Designing a minibinder against Neisseria beta-phosphoglucomutase

The surface we cover on Neisseria beta-phosphoglucomutase is a largely hydrophobic stretch of exposed strand edges and flanking helices, bordered by charged and polar side chains. Our 84-residue binder lays a strand between target strands and rests its first and third helices nearby.

The target sequence: MPLLETLKANGKKIALASASKNGPFLLERMGLTHFFDTVADPAAVAHSKPAPDIFLAAAEGVGADIRRCIGIEDAAAGVAAIKASGALPIGVGKAEDLGSDIPLVSGTAELTYAYLQNVWAQSGR

The starting binder: MDEFVIIISFFIIMEEAGDYAARKRSSGGNDADVEAFRNLIERIKSRIKDFVENNGGDGSEDFDRFEKELVDEAVDFYERIVRR

Predicted starting complex, target first:
Amino acid sequence: MPLLETLKANGKKIALASASKNGPFLLERMGLTHFFDTVADPAAVAHSKPAPDIFLAAAEGVGADIRRCIGIEDAAAGVAAIKASGALPIGVGKAEDLGSDIPLVSGTAELTYAYLQNVWAQSGR
Amino acid sequence: MDEFVIIISFFIIMEEAGDYAARKRSSGGNDADVEAFRNLIERIKSRIKDFVENNGGDGSEDFDRFEKELVDEAVDFYERIVRR
């Protein structure tokens, strides 16, 4: 998992924001639980995506200001939730599905640490 | 300081798993298995989208069970391609 490994090697906190209660189960099945500082609990939030609730819960779970967070999504409702939360959105997919007003990549292989640093630097945050 | 936190959705992790498997298998791996895994992920996302549209949302115990079965299938397939 190059992205997760690279983020941890650079001291970055990682949170899971999933509509699914199955997030912890997936991470454990794949042996990835140790990468994540928190997993936001969808049962603990009032509104699902496109509402911002799950992203706000993820930020709170790591003790971070939402304005200091990058949200990464591949679904339109998820991108809308990131925008509504105030986090910096990055989409994985096509502009016709996710909009042309955010940084987009076509696949996760493009989510290098250098790419993330560049997007963050250009955001002015 | 350029401190930032990464918040990732569920299927981004599965997509990275597919991309990672492809890179690990490039020297002699089975590209058909990796493509089959990526196609499985897209099919699962489509089925979840259809379920949500047809059942008025994703907050039910029926949805949780449906999704878990699909995710289990994807993880089982991933484990097979990583361990070959």
């Amino acid at each position: 998992m190059p992205l997760l490994e690279t983020l941890k090697a650079n001291g970055k906190k990682i949170a899971l924001a999933s509509a699914s209660k199955n997030g912890p189960f997936l991470l454990e099945r794949m042996g990835l639980t140790h990468f994540f500082d928190t997993v936001a609990d969808p049962a603990a939030v009032a509104h699902s995506k496109p509402a911002p609730d799950i992203f706000l819960a993820a930020a709170e779970g790591v003790g971070a200001d939402i304005r200091r967070c990058i949200g990464i999504e591949d679904a339109a409702a998820g991108v809308a939730a990131i925008k509504a939360s105030g986090a910096l959105p990055i989409g994985v997919g096509k502009a016709e599905d996710l909009g042309s007003d955010i940084p987009l990549v076509s696949g996760t292989a493009e989510l290098t640490y250098a790419y993330l640093q560049n997007v963050w630097a250009q955001s002015g945050r | 300081m350029d401190e930032f936190v990464i918040i990732i959705s569920f299927f981004i992790i599965m997509e990275e798993a597919g991309d990672y498997a492809a890179r690990k298998r490039s020297s002699g791996g089975n590209d058909a298995d990796v493509e089959a895994f990526r196609n499985l992920i897209e099919r699962i996302k489509s089925r979840i989208k259809d379920f949500v549209e047809n059942n008025g949302g994703d907050g039910s115990e029926d949805f949780d069970r449906f999704e878990k079965e699909l995710v289990d299938e994807a993880v089982d397939f991933y484990e097979r391609i990583v361990r070959r």

Every structure and outcome here comes from prediction, and none from experiment. Substitutions are always in the binder, and each design is built on the running best and compared with it.

1. We begin with Ile7Met in the strand and Glu79Leu in the third helix, and the calculation shows no preference. Met7 keeps the strand pairing and the packing against target Phe55, trading target Ala17 for Ile66 and Gly71. Leu79 gives up a salt bridge to target Arg29. The starting binder remains the running best.

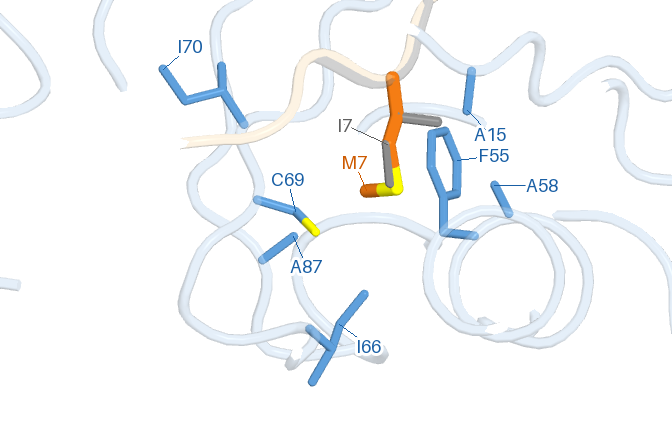
Ile7Met near target Phe55, Ile66 and Cys69, with the old side chain gray, the new one orange and target residues blue. Each close-up shows one of several predicted models, with close polar atoms joined by dashes; the text goes by what most predictions agree on, which may be fewer bonds.

2. Asp19Ser in the first helix, with Glu79Gln, is about as likely to bind, by the model. The short serine loses the aspartate's hydrogen bonds to target Thr108 and Ala109. Gln79 replaces the salt bridge to target Arg29 with hydrogen bonds. Neither original acid seems essential, but we keep both for now.

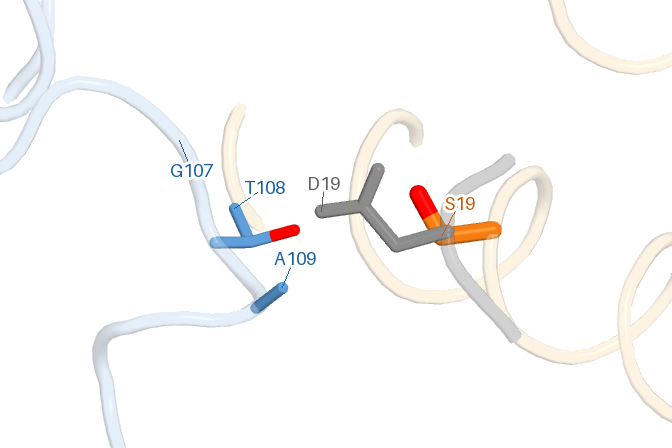
Asp19Ser beside target Thr108 and Ala109.

3. Ile6Asp in the strand, Ile12Met and Met14Gln in the first helix, and Asp58Glu in a peripheral loop are together disfavored by the calculation. No reliable complex emerges, so we can read only the old contacts. Ile6 packs against target Leu7 and Ile70, Ile12 against target Ile72 and Val92, and Met14 against target Leu26 and Met30. Burying an aspartate among hydrophobic residues is plausibly costly, though the culprit is uncertain.

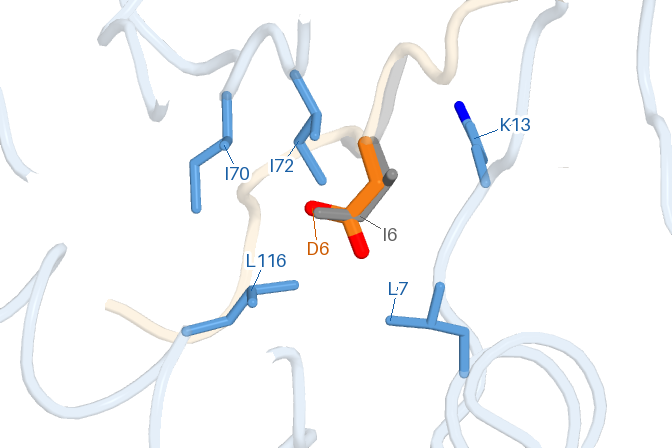
Ile6Asp with target Leu7, Ile70 and Leu116.

4. With Val5Thr in the strand and Phe10Ala in the first helix, the predicted likelihood of binding holds steady. Threonine, shaped much like valine, retains the backbone pairing and most packing, losing target Val62. Ala10 gives up the ring's packing on target Ser18, Gly23 and Leu26, which suggests that ring is dispensable. We keep neither.

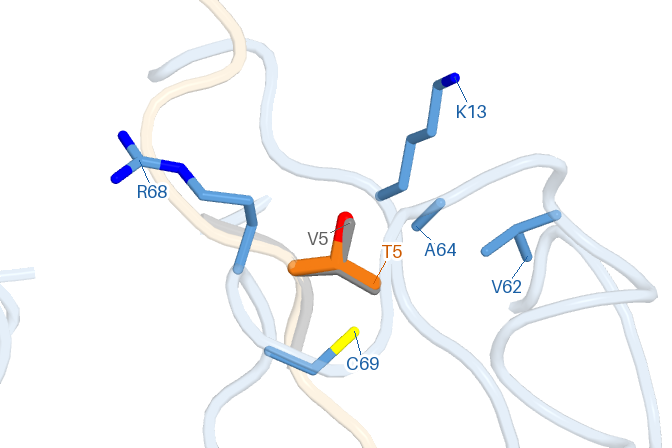
Val5Thr among target Lys13, Val62, Ala64 and Cys69.

5. Val5Ala and Ile8Phe in the strand, Ala17Val in the first helix and Asp64Glu in the third are neither favored nor disfavored by the calculation. Phe8 reaches a hydrophobic cluster including target Leu4, Phe36 and Ile72, and Val17 meets target Met1 and Met30. However, Ala5 packs only on target Lys13, and Glu64 leaves target Lys21. Gains and losses may cancel, and the running best stands.

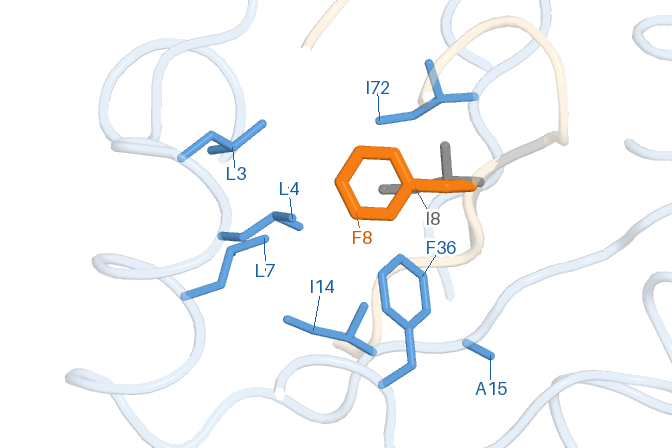
Ile8Phe amid target Leu4, Leu7, Phe36 and Ile72.

6. Next come Val5Gln and Asp64Glu, leaving the design no more or less likely to bind, by the model. Gln5 loses target Val62 and Cys69 but hydrogen bonds to the backbone of target Lys13, while Glu64 forms a salt bridge with target Lys21. Position 5 seems accommodating while its backbone stays paired. Neither substitution is retained.

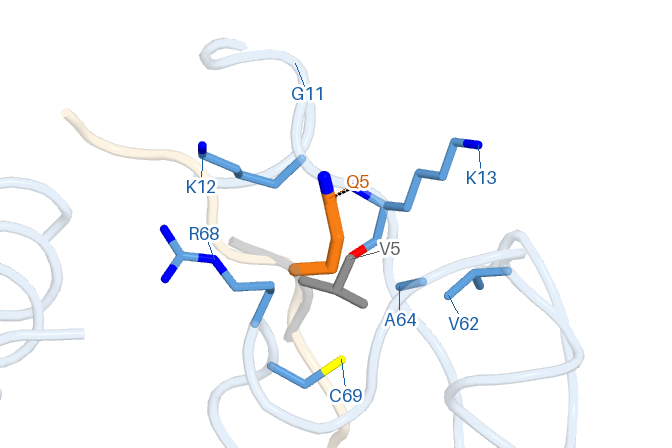
Val5Gln near target Lys13, Ala64 and Arg68.

7. Ile12Arg and Glu16Tyr in the first helix, with Val75Gln and Asp76Gln in the third, make binding less likely, by the model. The complex cannot be placed with confidence. At stake are Ile12's packing on target Ile72 and Val92, Glu16's contacts with target Leu3 and Thr108, and the hold of Val75 and Asp76 on target Arg29. Arginine may fit the snug isoleucine site poorly, but any of these could contribute.

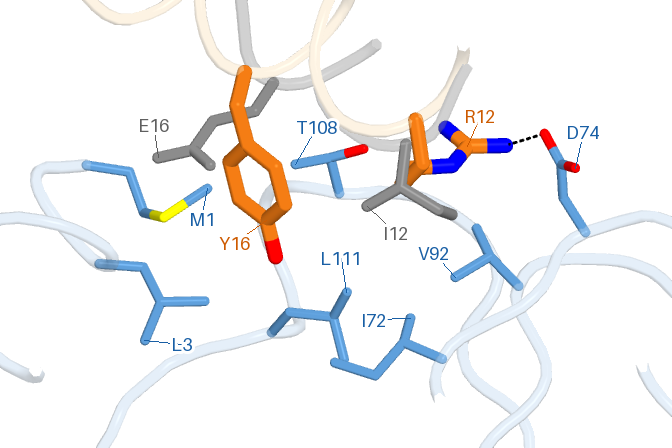
Glu16Tyr and Ile12Arg with target Leu3, Ile72, Val92 and Thr108.

8. Phe4Tyr just before the strand, Ile13Val and Arg23Met in the first helix, and Asp64Ala draw an even verdict from the calculation. Tyr4 stays against target Trp120 and hydrogen bonds to Gln117, and Met23 packs on target Pro2. The smaller Val13 and Ala64 withdraw from target Phe36 and Lys21, respectively. None is carried forward.

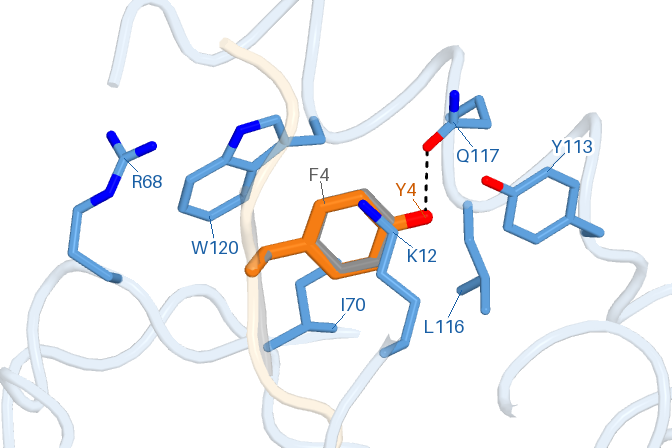
Phe4Tyr beside target Ile70, Gln117 and Trp120.

9. For Glu15Gln and Tyr20Phe in the first helix, plus Glu79Gln, the model finds binding about equally likely. Gln15 removes a negative charge near target Asp74, Phe20 still packs on target Pro2, and Gln79 swaps its salt bridge for a hydrogen bond to the backbone of target Arg29. Relieving the repulsion brings no net gain here, so we stay with the start.

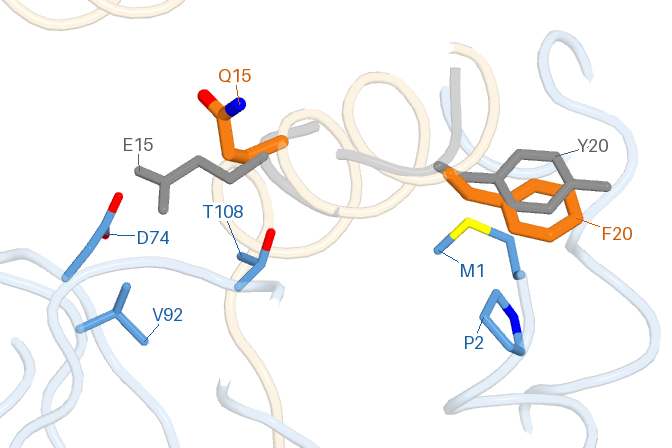
Glu15Gln and Tyr20Phe near target Pro2, Asp74 and Thr108.

10. The calculation takes Ile12Lys, with Glu67Tyr in the third helix, and disfavors the pair. Lys12 keeps target Val92 and hydrogen bonds to Thr108, but abandons Ile72, Glu73 and Asp74. Tyr67 loses the glutamate's hydrogen bonds to target Ser20 and Asn22. Either loss could matter, and the nearby acids offer the lysine no salt bridge.

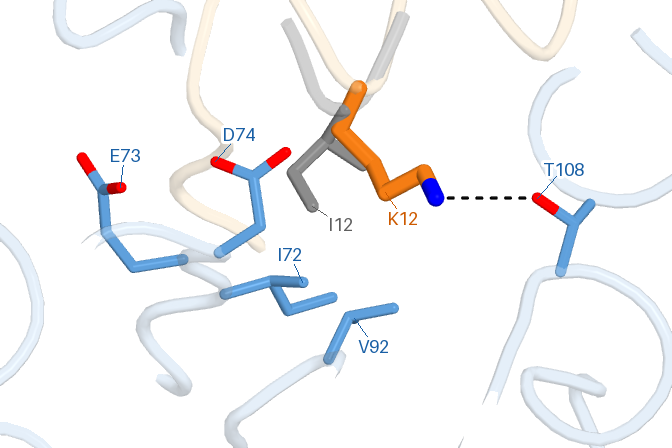
Ile12Lys near target Ile72, Asp74, Val92 and Thr108.

11. Ile12Arg returns with Asp58Gln, Val75Lys and Asp76Glu, and this design is far less likely to bind, by the model. There is no trustworthy pose to inspect. Besides replacing the isoleucine that packs on target Ile72, it puts a positive charge where Val75 touches target Arg29 and Met30. Repulsion from that arginine could add to the damage.

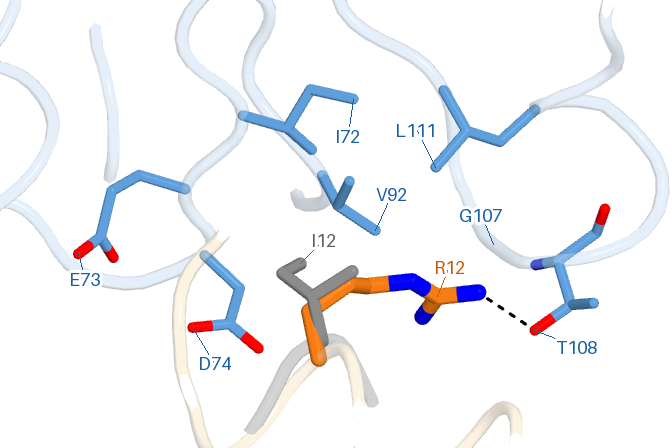
Ile12Arg with target Ile72, Asp74 and Val92.

12. Val5Thr, Phe11Gly in the first helix, and Lys68Arg and Val71Leu in the third leave the calculation indifferent. Thr5 sits as before, and position 11 only grazes target Asp74 either way. Arg68 adds a hydrogen bond to target Asn22, while Leu71 shifts from target Leu26 to Asn22. The running best is unchanged.

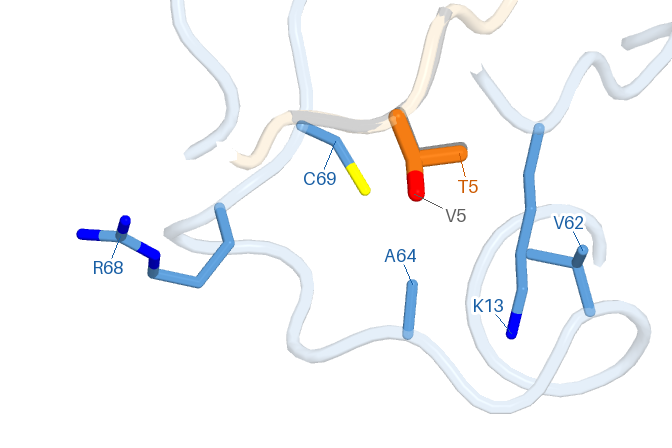
Val5Thr beside target Lys13, Ala64 and Cys69.

13. Ile7Met, Asp19His and Glu79Tyr together are favored by the calculation. Met7 again reaches target Ile66 and Gly71. His19 keeps a hydrogen bond to target Thr108 and packs on Ala109, while Tyr79 lies against target Arg29 and hydrogen bonds to its backbone. Rings that both pack and hydrogen bond may suit these edges, although no substitution is isolated. All three enter the new running best.

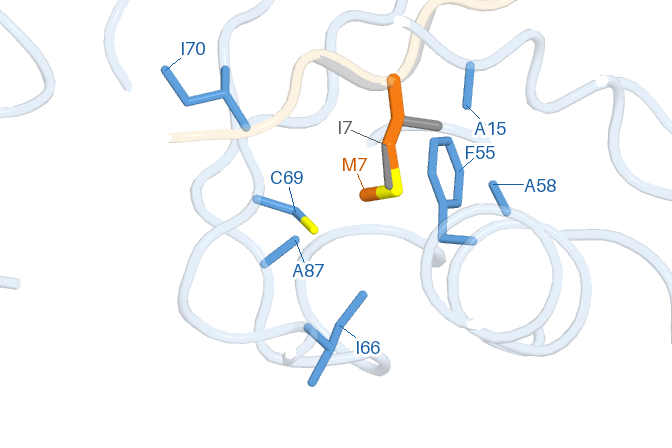
Ile7Met among target Phe55, Ala58, Ile66 and Cys69.

14. Now Met7Tyr, Phe10Gln and Tyr20Leu give a design less likely to bind, by the model. Tyr7 keeps target Phe55 but loses Ala58, Ala59, Ile66 and Cys69, and neighboring strand hydrogen bonds disappear. Gln10 retains only target Leu26, and Leu20 loses target Leu32. One reading is that a rigid ring at position 7 disturbs the sheet. We discard the set.

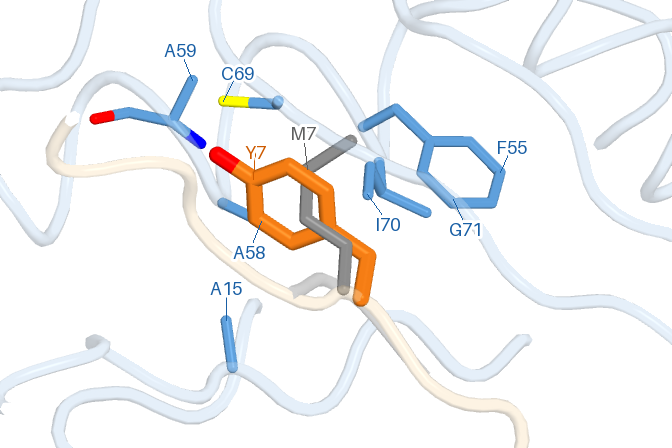
Met7Tyr near target Phe55, Ala58, Ala59 and Cys69.

15. Phe4Met, Phe10Met and Ile12Trp are also disfavored by the calculation. Met4 loses target Leu116, and Met10 keeps just target Ser20 and Leu26. The bulky Trp12 reaches target Leu3 and Leu111 at the expense of Glu73, Asp74 and Val92, and binder Ser9 loses its backbone pairing with target Ile72. Crowding at the strand's end is one possible cause. The running best stays.

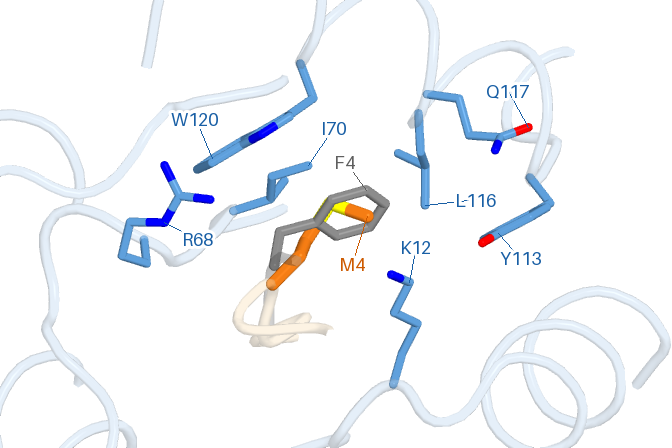
Phe4Met beside target Ile70, Leu116 and Trp120.

16. Val5Thr with Ile13Phe makes the design far more likely to bind, by the model. Thr5 makes its familiar contacts. Where Ile13 packs only on target Phe36, Phe13 also reaches Leu26, Leu27, Met30 and Leu32, and binder Ile8 now packs on target Phe36 and Ile72. Filling this hydrophobic pocket is an attractive explanation, since earlier Thr5 designs gained nothing, but Phe13 is never tried alone. Both join the running best.

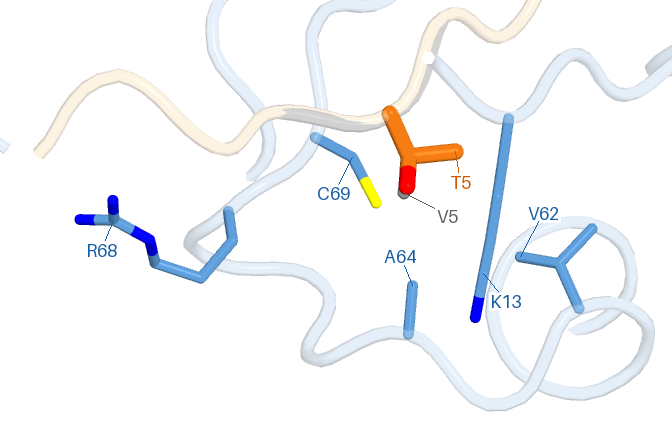
Val5Thr with target Lys13, Ala64, Arg68 and Cys69.

17. Ala17Met and Arg23Leu, both in the first helix, are strongly disfavored by the calculation. Met17 adds target Leu26 to its contact with Met30, and Leu23 still packs on target Pro2. Elsewhere, binder His19 lets go of target Thr108, and binder Lys24 loses a salt bridge to target Glu5. Met17 may crowd Phe13, but the contacts do not fully explain so large a drop. Both are rejected.

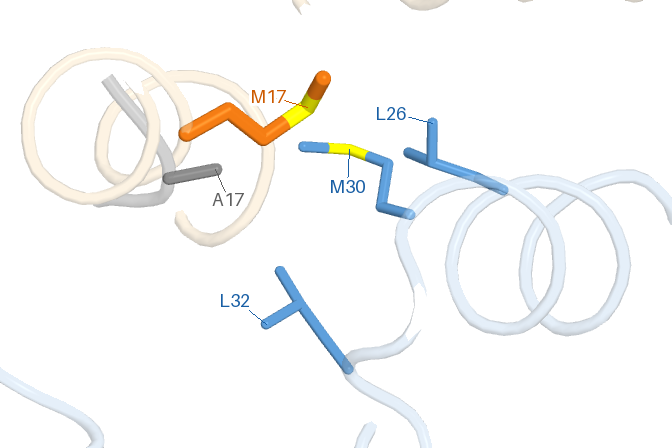
Ala17Met near target Leu26, Met30 and Leu32.

18. Met1Ser at the binder's tip, Phe10Leu, Tyr20Met and Val75Ala yield a design more likely to bind, by the model. Ser1 adds hydrogen bonds to target Arg68, and the flexible Met20 adds target Leu4 to the tyrosine's contacts. The smaller Leu10 and Ala75 keep only target Leu26 and Arg29, respectively, while binder Asp76 regains its salt bridge to target Arg29. The credit is shared, and all four are kept.

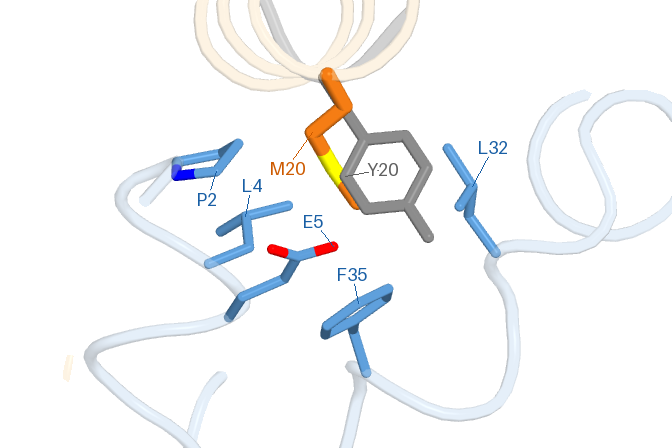
Tyr20Met among target Pro2, Leu4, Glu5, Leu32 and Phe35.

Design 18 is the overall best, strongly favored over the start by the calculation. It combines the substitutions of designs 13, 16 and 18.

The final binder: SDEFTIMISLFIFMEEAGHMAARKRSSGGNDADVEAFRNLIERIKSRIKDFVENNGGDGSEDFDRFEKELVDEAADFYYRIVRR

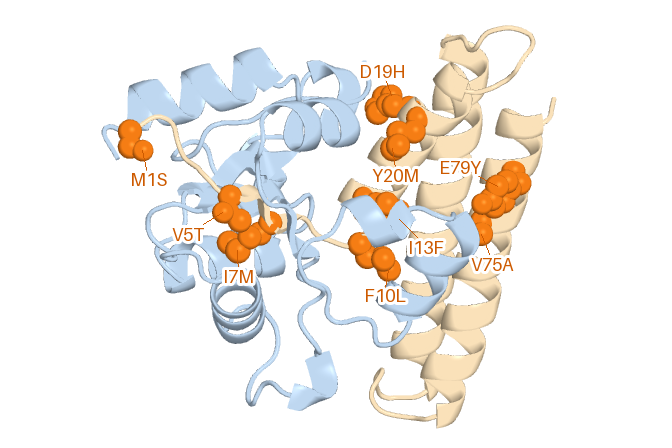
The whole final complex, with the target pale blue, the binder pale orange and side chains that differ from the start as orange spheres.

So what does this target want? The predictions favor a binder strand, positions 5 to 8, paired with target Lys13 to Ala17 on one side and Arg68 to Ile72 on the other. They favor an aromatic at 4 against target Trp120, isoleucine at 6, and methionine or isoleucine at 7 by target Phe55, while 5 tolerates polar side chains.

In the first helix, they favor isoleucine at 12, phenylalanine at 13 in the pocket by target Phe36, a small residue at 17, and a hydrophobic one at 20. Position 10 need not be aromatic. Around the edges, the best design sets His19 against target Thr108, Glu67 against target Ser20 and Asn22, and Asp72, Asp76 and Tyr79 around target Arg29.

The predictions counsel against replacing Ile12, since every design that does so is disfavored. They also warn against aspartate at 6, tyrosine at 7, lysine at 75, and methionine at 17 with leucine at 23. Each warning comes from combined substitutions, and whether any of these designs really binds remains unknown.